Side-chain swaps in a minibinder against bis(5'-nucleosyl)-tetraphosphatase

The site on this target, asymmetrical bis(5'-nucleosyl)-tetraphosphatase from Bilateria, posed a problem of mixed chemistry. Its loops carried aromatic and aliphatic side chains close to histidines, lysines and acids, so a helical binder of 94 residues had to cover nonpolar surface without stranding charges. All structures and binding outcomes here were model predictions, and none was tested at the bench.

Target sequence: MALRACGLIIFRRRLIPKVDNTAIEFLLLQASNGIHHWTPPKGHVEPGESDLQTALRETQEEAGIDAGQLTIIEGFRKELNYVAWEKPKTVIYWLAEVKDYDVEVRLSREHQAYRWLGLDEACQLAQFKDMKAVLQEGHQFLCSMAA

Starting binder sequence: PSESSEEEYFRQLEQAMREFKEIYDEAMRGGDKEKLKRKLRKLLKKFGFDDRDSLDDFLHNMRQQWNIPEEDFQKFKKIVMKVFDEIMEEKKKR

The two are predicted to dock like this:
């Protein structure tokens, strides 16, 4: 049976006063275990959940951000597929904008830190090729919308 | 002078990838299975892997970093996950 995890690439827009423009910042969480790598919130689908319900639940559990505090960006859905310990694994990401720039992030025990990061720093901390590609594609999608 | 937390994070990540790669190479050369499992046990404990998703993400990244064919890597993953499960079972008995 395939493993299925769903998450949100959560972002906010910071105003750049001198240029009268915005900068996109992504939320990454640092794992409390292992090599402490940085990822968006995500988790496994539970019985009876849709993929999006999973992503929203895991975001609330891991970052303390409720669905009502987010706007899901239509038109962006990225699927990663690979083999995880003898089984196919699928990870699905959507983009979600926080409604309030100053949203409070409350971590669970699974994560020890969080940061709001521009694309370049987010990719540096994420490190993994697939995650970097997802962040880059999400950023490009958001930039194409702002026109 | 102090190292930035980013530099320490990147150094730890690189070290973990290199140490796992060395065990992978030994495994592909037909190394002693019990010796490989002892090395993996030490490594998994050294880097504090206690969550399947985190270990899985790390192994996936390692494979991509070193361009290891998926088929060859699956044999290595079986050994790693068996050792991981044994460690987790030991923790449950405490």
């Amino acid at each position: 049976m395939a493993l299925r995890a769903c998450g949100l690439i959560i972002f906010r827009r910071r105003l750049i006063p001198k240029v009268d423009n915005t900068a996109i910042e992504f939320l990454l969480l640092q794992a409390s275990n292992g090599i402490h790598h940085w990822t968006p919130p995500k988790g496994h689908v539970e019985p009876g959940e849709s993929d999006l319900q999973t992503a929203l639940r895991e975001t609330q559990e891991e970052a303390g951000i409720d669905a009502g505090q987010l706007t899901i960006i239509e038109g962006f859905r990225k699927e990663l597929n690979y083999v995880a310990w003898e089984k196919p694994k699928t990870v699905i990401y959507w983009l979600a904008e926080v409604k309030d720039y100053d949203v409070e992030v409350r971590l669970s025990r699974e994560h020890q830190a969080y940061r709001w990061l521009g694309l370049d720093e987010a990719c540096q901390l994420a490190q993994f090729k697939d995650m970097k590609a997802v962040l880059q594609e999400g950023h490009q999608f958001l930039c194409s919308m702002a026109a | 002078p102090s190292e930035s937390s980013e530099e320490e994070y990147f150094r730890q990540l690189e070290q973990a990838m290199r140490e796992f790669k060395e065990i992978y190479d030994e495994a592909m050369r037909g190394g002693d299975k019990e010796k490989l499992k002892r090395k993996l046990r030490k490594l998994l404990k050294k880097f504090g892997f206690d969550d399947r998703d985190s270990l899985d993400d790390f192994l996936h990244n390692m494979r991509q970093q070193w361009n290891i064919p998926e088929e060859d890597f699956q044999k290595f993953k079986k050994i790693v996950m068996k050792v991981f499960d044994e460690i987790m079972e030991e923790k449950k008995k405490r």

Each design was made from, and compared with, the best one so far, called the reference. Swapped residues belong to the binder, and their contact partners to the target.

Design 1. Phe49Met, Asp56Pro and Glu70Arg were applied to the starting binder. Phe49 had rested on target Gly34 and Ile35, and Glu70 on Val83. Asp56 had hydrogen-bonded to Tyr82, touched Ala84 and formed a salt bridge with Lys89. The design underperformed in silico and had no reliable pose. Proline, lacking an amide hydrogen, may have disturbed helix 3.

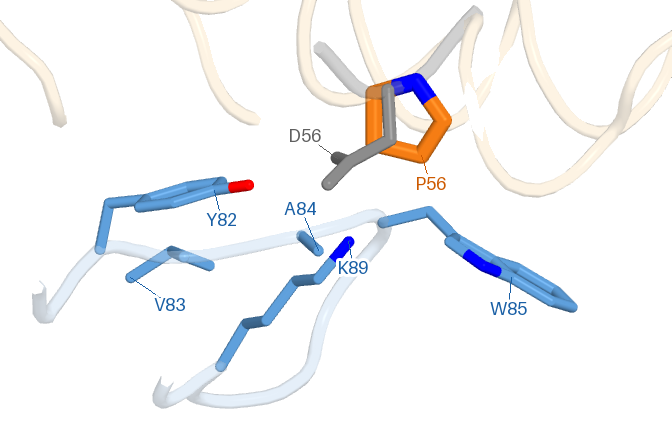
Asp56Pro overlaid on the earlier pose near target Tyr82, Ala84 and Lys89, with the old side chain gray, the new one orange and target residues blue. These views use one predicted model apiece and draw its polar contacts as dashes; the text counts only contacts that most of the models share.

Design 2. Tyr9Arg, Asp56Ser, Phe58Trp and Gln74Leu came together. Tyr9 had lain against target His36, His37, Trp38 and Leu125, hydrogen-bonding to the Leu125 backbone. Asp56 had engaged Tyr82, Ala84 and Lys89, while Phe58 had touched Ile35 and Gln74 had touched Val83. In silico, the variant underperformed. Its placement was uncertain, perhaps because a flexible cation substituted poorly for a ring among aromatic residues.

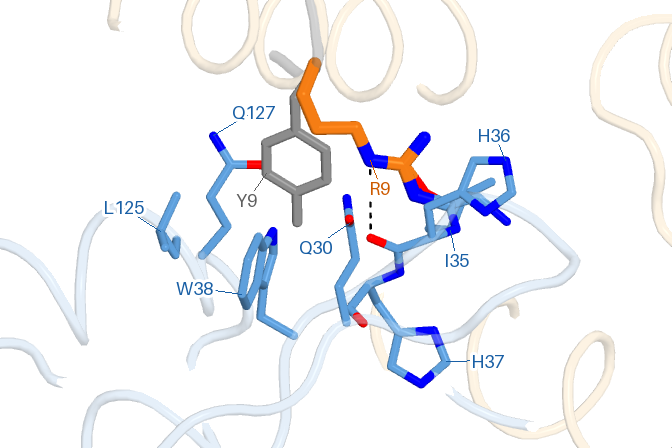
Tyr9Arg beside target His36, His37, Trp38 and Leu125.

Design 3. Ser54Arg and Asn61Val both altered helix 3, where Ser54 had grazed target Asn33 and His37 and Asn61 had met Phe128. The pair underperformed in silico, leaving no dependable complex. Arginine may have been too bulky, and β-branched valine generally suits helices poorly.

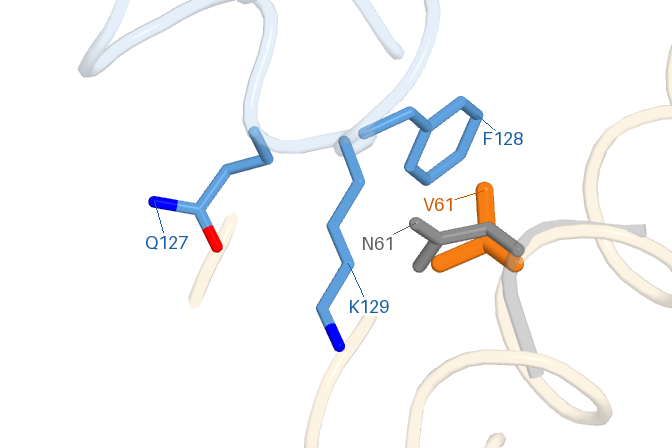
Asn61Val overlaid on the earlier pose near target Gln127, Phe128 and Lys129.

Design 4. The swaps were Tyr9Trp, Asp51Glu, Glu70Gln and Met81Ile. Tyr9 had sat between target His36–Trp38 and Leu125, Glu70 against Val83 and Met81 against Trp85; Asp51 had no stable partner. This combination underperformed the reference in silico and could not be placed confidently. Tryptophan kept an aromatic face but could not have reproduced tyrosine's hydroxyl geometry, one possible cause.

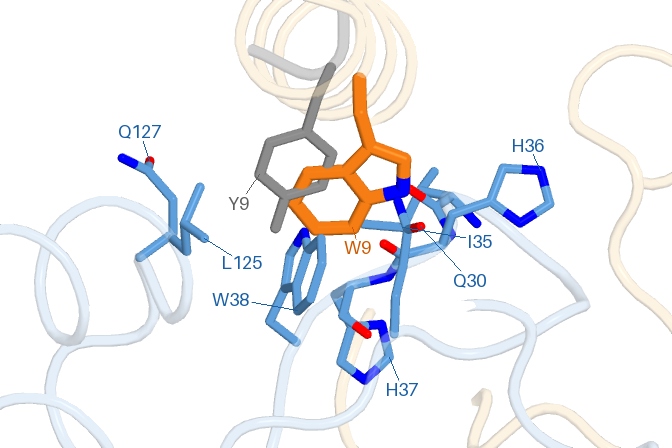
Tyr9Trp among target His36, His37, Trp38 and Leu125.

Design 5. Tyr9Asn accompanied Gln12Ser, Phe49Leu and Gln64Arg. Tyr9 had bridged target His36–Trp38 and Leu125, Gln12 had brushed Gly34–His36, Phe49 had covered Gly34 and Ile35, and Gln64 had hydrogen-bonded to Asp130. The result underperformed in silico, with its binding mode unresolved. Removing two rings plausibly cost too much packing.

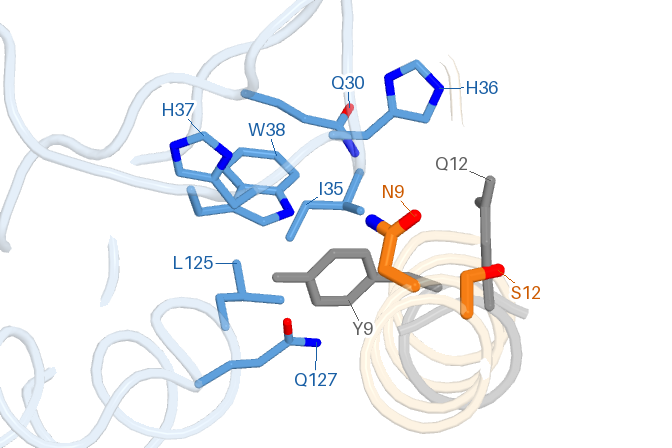
Tyr9Asn and Gln12Ser near target Ile35, His36, His37 and Trp38.

Design 6. Leu13Tyr was paired with Asp56Ala. Leu13 had contacted target Ile35 and Gln127, and Asp56 had engaged Tyr82, Ala84 and Lys89. The design outperformed the start in silico by a wide margin and became the reference. Tyr13 kept leucine's partners and also reached Phe128, while Ala56 traded its polar bonds for packing against Ala84 and Trp85. Binder Tyr9, Phe58 and Leu59 gained contact with target Gln127, Phe128 and Trp85, respectively. A larger ring and a small, helix-favoring methyl group probably improved the nonpolar fit, though their contributions were not separated.

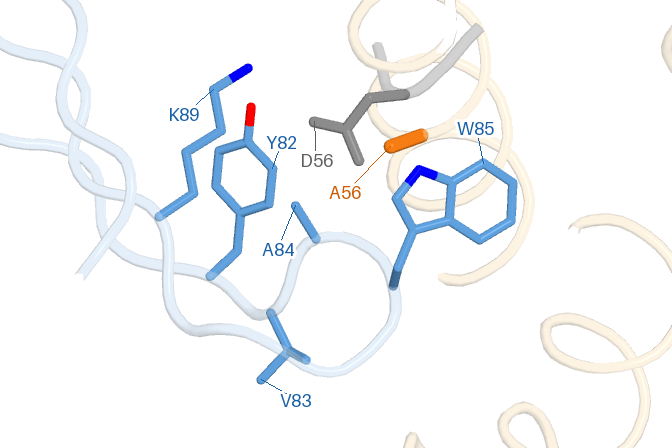
Asp56Ala beside target Tyr82, Ala84, Trp85 and Lys89.

Design 7. Ser2Asn, Asp50Glu, Asn61Ser and Trp66Phe were combined. Asp50 had hydrogen-bonded to target Asn33, and Asn61 had touched Phe128 and bonded to the Lys129 backbone; Ser2 and Trp66 had no lasting partners. In silico, this design underperformed severely. No trustworthy pose emerged. Serine may have been too short to reach Lys129, or the smaller ring at 66 may have loosened the binder's fold.

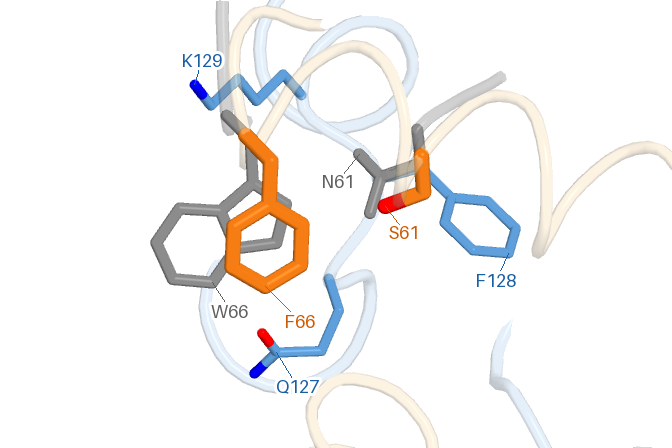
Asn61Ser and Trp66Phe with target Gln127, Phe128 and Lys129.

Design 8. Tyr13Phe, Asp57Glu and Lys78Arg were all conservative swaps. Tyr13 had contacted target Ile35, Gln127 and Phe128. Asp57 had paired with Lys42 and Lys89 and hydrogen-bonded to Tyr82, while Lys78 had skimmed Glu86. The trio underperformed in silico. Phe13 and Arg78 retained the old contacts, but Glu57 kept only Lys42, and binder Lys77 lost a bond to the target's Trp85 backbone. These polar losses may have mattered, as may the missing hydroxyl at 13.

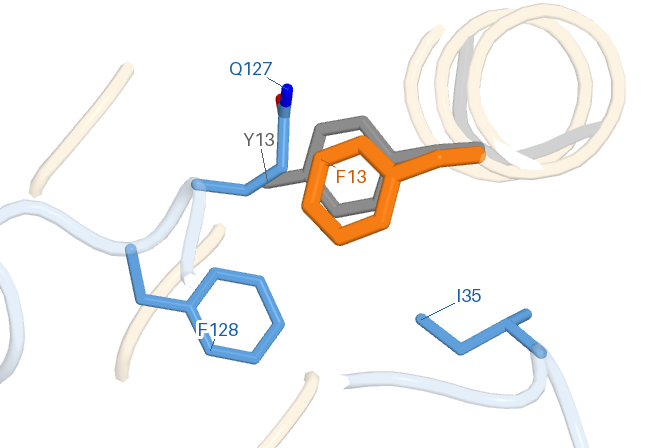
Tyr13Phe against target Ile35, Gln127 and Phe128.

Design 9. Phe58Leu was made with Glu70Arg. Phe58 had spanned target Ile35 and Phe128, whereas Glu70 had only grazed Val83. The variant underperformed heavily in silico and lacked a credible pose. Leucine perhaps could not bridge both nonpolar partners, although Arg70 was also present, as in design 1.

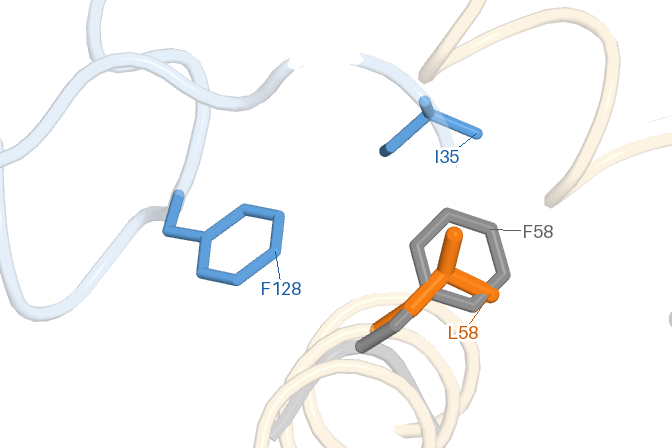
Phe58Leu overlaid on the earlier pose beside target Ile35 and Phe128.

Design 10. Arg52Pro, Ser54Asn and Asp57Glu all fell in helix 3. Arg52 had lain on target Trp85 and bonded to it through the binder backbone, Ser54 had no regular partner, and Asp57 had engaged Lys42, Tyr82 and Lys89. The design outperformed the reference in silico and replaced it. Pro52 kept the backbone bond, and Asn54 met His37. Glu57 gave up Tyr82 and Lys89 but held Lys42, hydrogen-bonded to His37 and touched Phe128. Proline is well tolerated at the start of a helix and may have stiffened this one. Given design 8, any benefit of Glu57 seemed to depend on context.

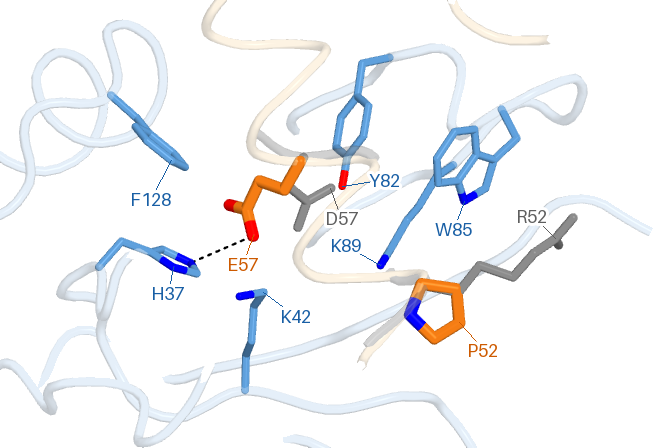
Asp57Glu and Arg52Pro with target His37, Lys42, Trp85 and Phe128.

Design 11. The swaps were Phe10Val, Gly48Ala and Glu57Thr. Phe10 had covered target Gln124, Leu125 and Gln127, Gly48 had bonded backbone to backbone with Gly34, and Glu57 had engaged His37, Lys42 and Phe128. Together they underperformed sharply in silico, and the pose was uncertain. Lost ring packing, a strained loop or the missing salt bridge could each have contributed.

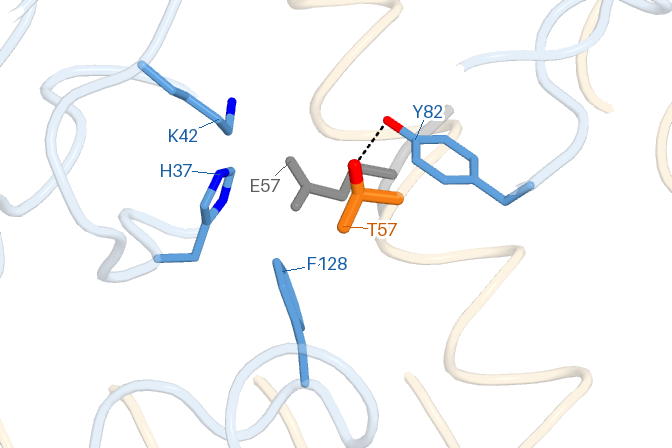
Glu57Thr near target His37, Lys42 and Phe128.

Design 12. Tyr9Thr, Phe58Ile, His60Trp and Val80Phe were introduced. Tyr9 had contacted target His36–Trp38, Leu125 and Gln127, and Phe58 had contacted Ile35 and Phe128. His60 had rested on Tyr82 and bonded to Asp130, while Val80 had touched Trp85. The design underperformed greatly in silico, with no convincing complex. Shrinking two rings while enlarging two other side chains probably spoiled the shape match.

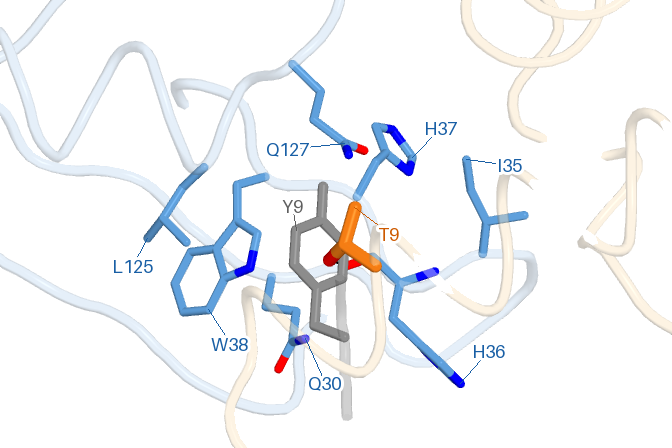
Tyr9Thr beside target His36, His37, Trp38, Leu125 and Gln127.

Design 13. Asn54Asp, Phe58Asp and Lys77Glu each added an acid. Asn54 had touched target His37, Phe58 had spanned Ile35 and Phe128, and Lys77 had bonded to the Val83 and Trp85 backbones. In silico, the set underperformed. Asp54 had no stable partner, and Glu77 held Trp85 but not Val83. Asp58 kept Ile35 and bonded to His37, yet both it and binder Glu57 lost target Phe128. A charge was probably ill suited to that nonpolar patch.

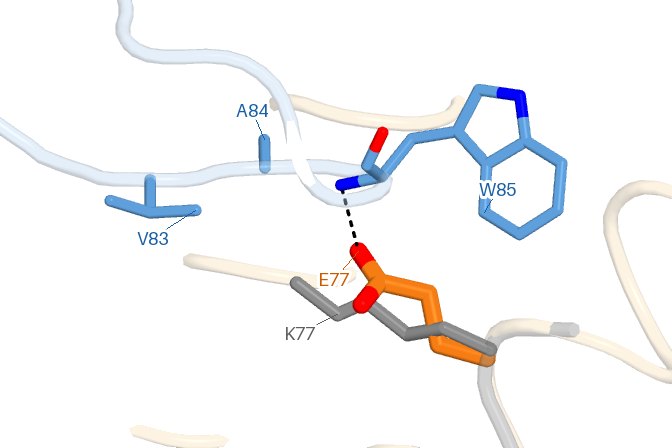
Lys77Glu near target Val83, Ala84 and Trp85.

Design 14. Tyr9Phe, Phe10Tyr, Asn61Tyr and Lys77Gln were tried together. Tyr9, Asn61 and Lys77 had all bonded to target backbone, at Leu125, Lys129 and Val83/Trp85 respectively, and Phe10 had covered Gln124, Leu125 and Gln127. The variant underperformed in silico by a large margin. All those hydrogen bonds disappeared, and neither Phe9 nor Tyr10 touched Leu125. Tyr61 still met Phe128, and Gln77 lay on Trp85. A new bond from Tyr10 to the Gln124 backbone apparently could not compensate.

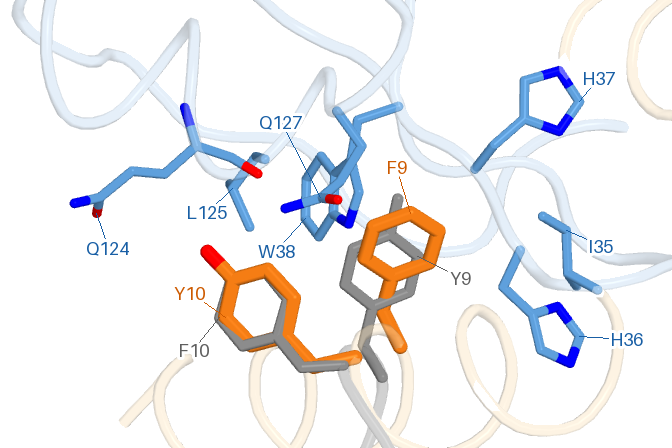
Tyr9Phe and Phe10Tyr with target His36, Trp38, Gln124, Leu125 and Gln127.

Design 15. Ala16Val, Phe49Trp, Glu57Val and Phe58His were combined. Ala16, faintly, and both phenylalanines had touched target Ile35, while Glu57 had engaged His37, Lys42 and Phe128. This design underperformed markedly in silico and could not be positioned reliably. Crowding around Ile35, a more polar ring at 58 and loss of the acid were all plausible causes.

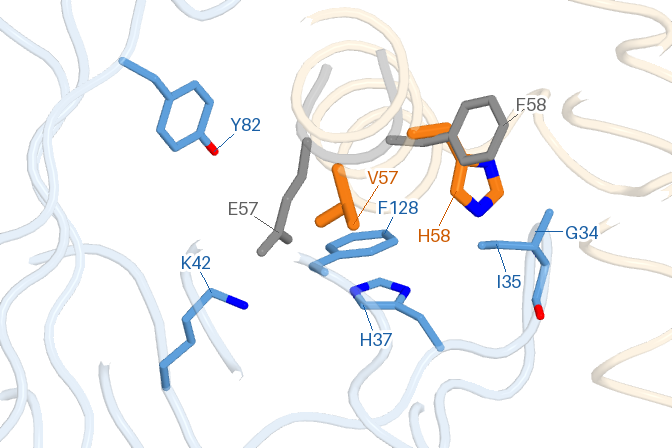
Glu57Val and Phe58His overlaid on the earlier pose near target Ile35, His37, Lys42 and Phe128.

Design 16. The swaps were Glu6Asp, Gln12Arg, Leu44Ile and Lys77Gln. Glu6 had paired with target Arg115 and touched Leu125, Gln12 had brushed His36, and Lys77 had bonded to the Val83 and Trp85 backbones; Leu44 had no steady partner. The design outperformed the reference in silico and was carried forward. Asp6 kept only the salt bridge, Ile44 stayed out of contact, and Gln77 lay on Trp85 and bonded to its backbone. Arg12 bonded to the Gly34 backbone and lay along Ile35 and His36. Binder Phe47 gained a backbone bond to target Gly34, and binder Asp53 a salt bridge to target Lys89. Arginine's reach may have secured the Gly34 loop, but no swap was isolated.

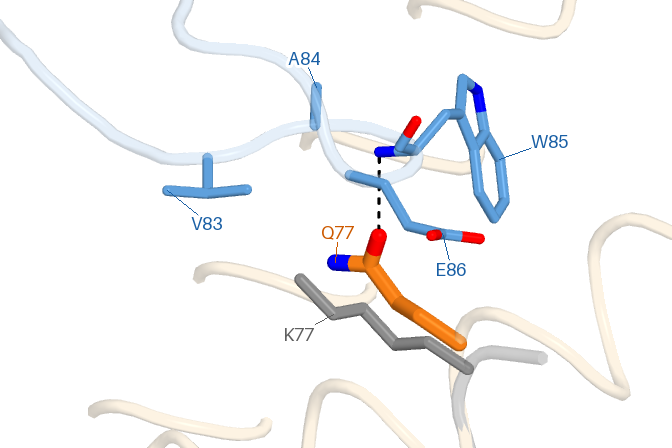
Lys77Gln beside target Val83, Ala84, Trp85 and Glu86.

Design 17. Glu14Gln, Phe58Arg and Gln64Asn came together. Glu14 had no regular partner, Phe58 had spanned target Ile35 and Phe128, and Gln64 had bonded to Asp130. In silico, they underperformed substantially. Arg58 met Ile35 and His37 but not Phe128, and Gln14 and Asn64 had no stable contacts. Binder Tyr13 also lost target Phe128, and binder Phe49 lost target Ile35, suggesting that the nonpolar cluster had loosened.

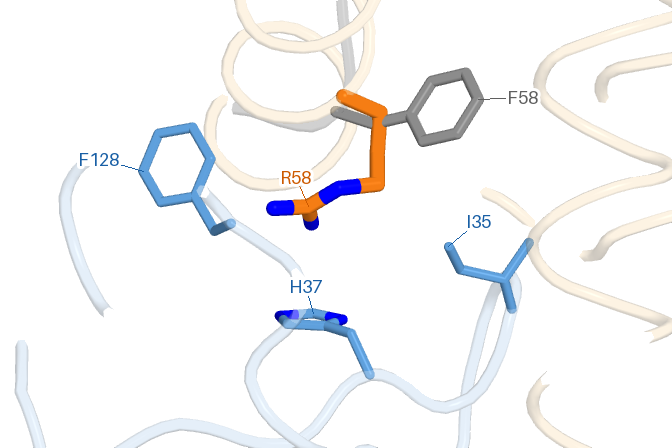
Phe58Arg near target Ile35, His37 and Phe128.

Design 18. Asp51Glu, Asp53Gln, Glu57Gln and Gln64Asn were applied. Asp51 had grazed target Asn33, Asp53 had engaged His44 and Lys89, Glu57 had engaged Lys42 and Phe128, and Gln64 had bonded to Asp130. The design underperformed steeply in silico, without a well-defined pose. Neutralizing both acids that faced the target's lysines was a likely contributor.

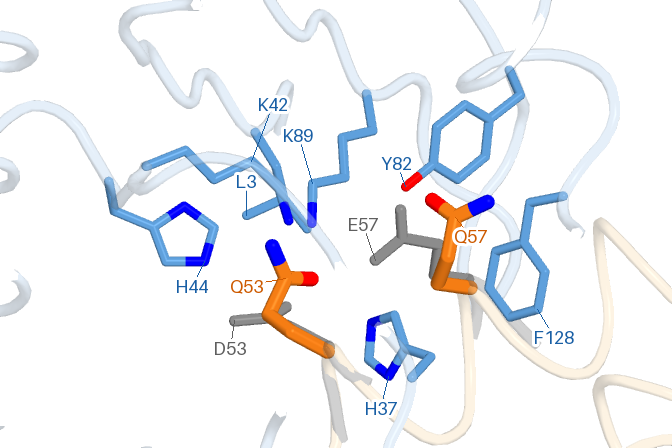
Glu57Gln and Asp53Gln overlaid on the earlier pose near target Lys42, His44, Lys89 and Phe128.

Design 16 was the best overall, far outperforming the start in silico with a confidently predicted interface. It carried Glu6Asp, Gln12Arg, Leu13Tyr, Leu44Ile, Arg52Pro, Ser54Asn, Asp56Ala, Asp57Glu and Lys77Gln.

Final binder sequence: PSESSDEEYFRRYEQAMREFKEIYDEAMRGGDKEKLKRKLRKLIKKFGFDDPDNLAEFLHNMRQQWNIPEEDFQKFQKIVMKVFDEIMEEKKKR

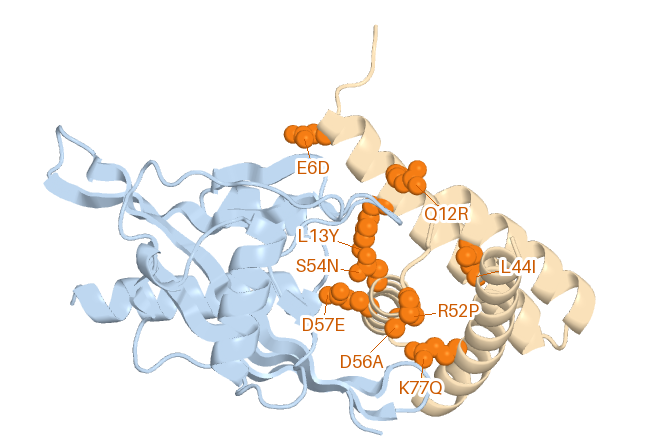
The final complex, with the target pale blue, the binder pale orange and side chains that differ from the start as orange spheres.

Because swaps always came in groups, preferences at single positions remained inferences. The predictions favored aromatic binder residues at 9, 10, 13, 49 and 58, covering target Gly34–Trp38 and Gln124–Phe128. Tyr9, with its bond to the Leu125 backbone, and Phe58, between Ile35 and Phe128, stood out: every design replacing either underperformed. Around target Trp85, the predictions favored a small nonpolar Ala56 alongside binder Leu55, Leu59, Val80 and Met81.

The favored polar contacts used binder acids at 6, 53 and 57, facing target Arg115, Lys89 and Lys42. Binder Arg12, Asn61 and Gln77 bonded to target backbone, and binder His60 and Gln64 to target Asp130. The predictions disfavored designs that put charge at 58, removed the acid at 57, shortened 61 or 64, or placed proline within helix 3 rather than at its start.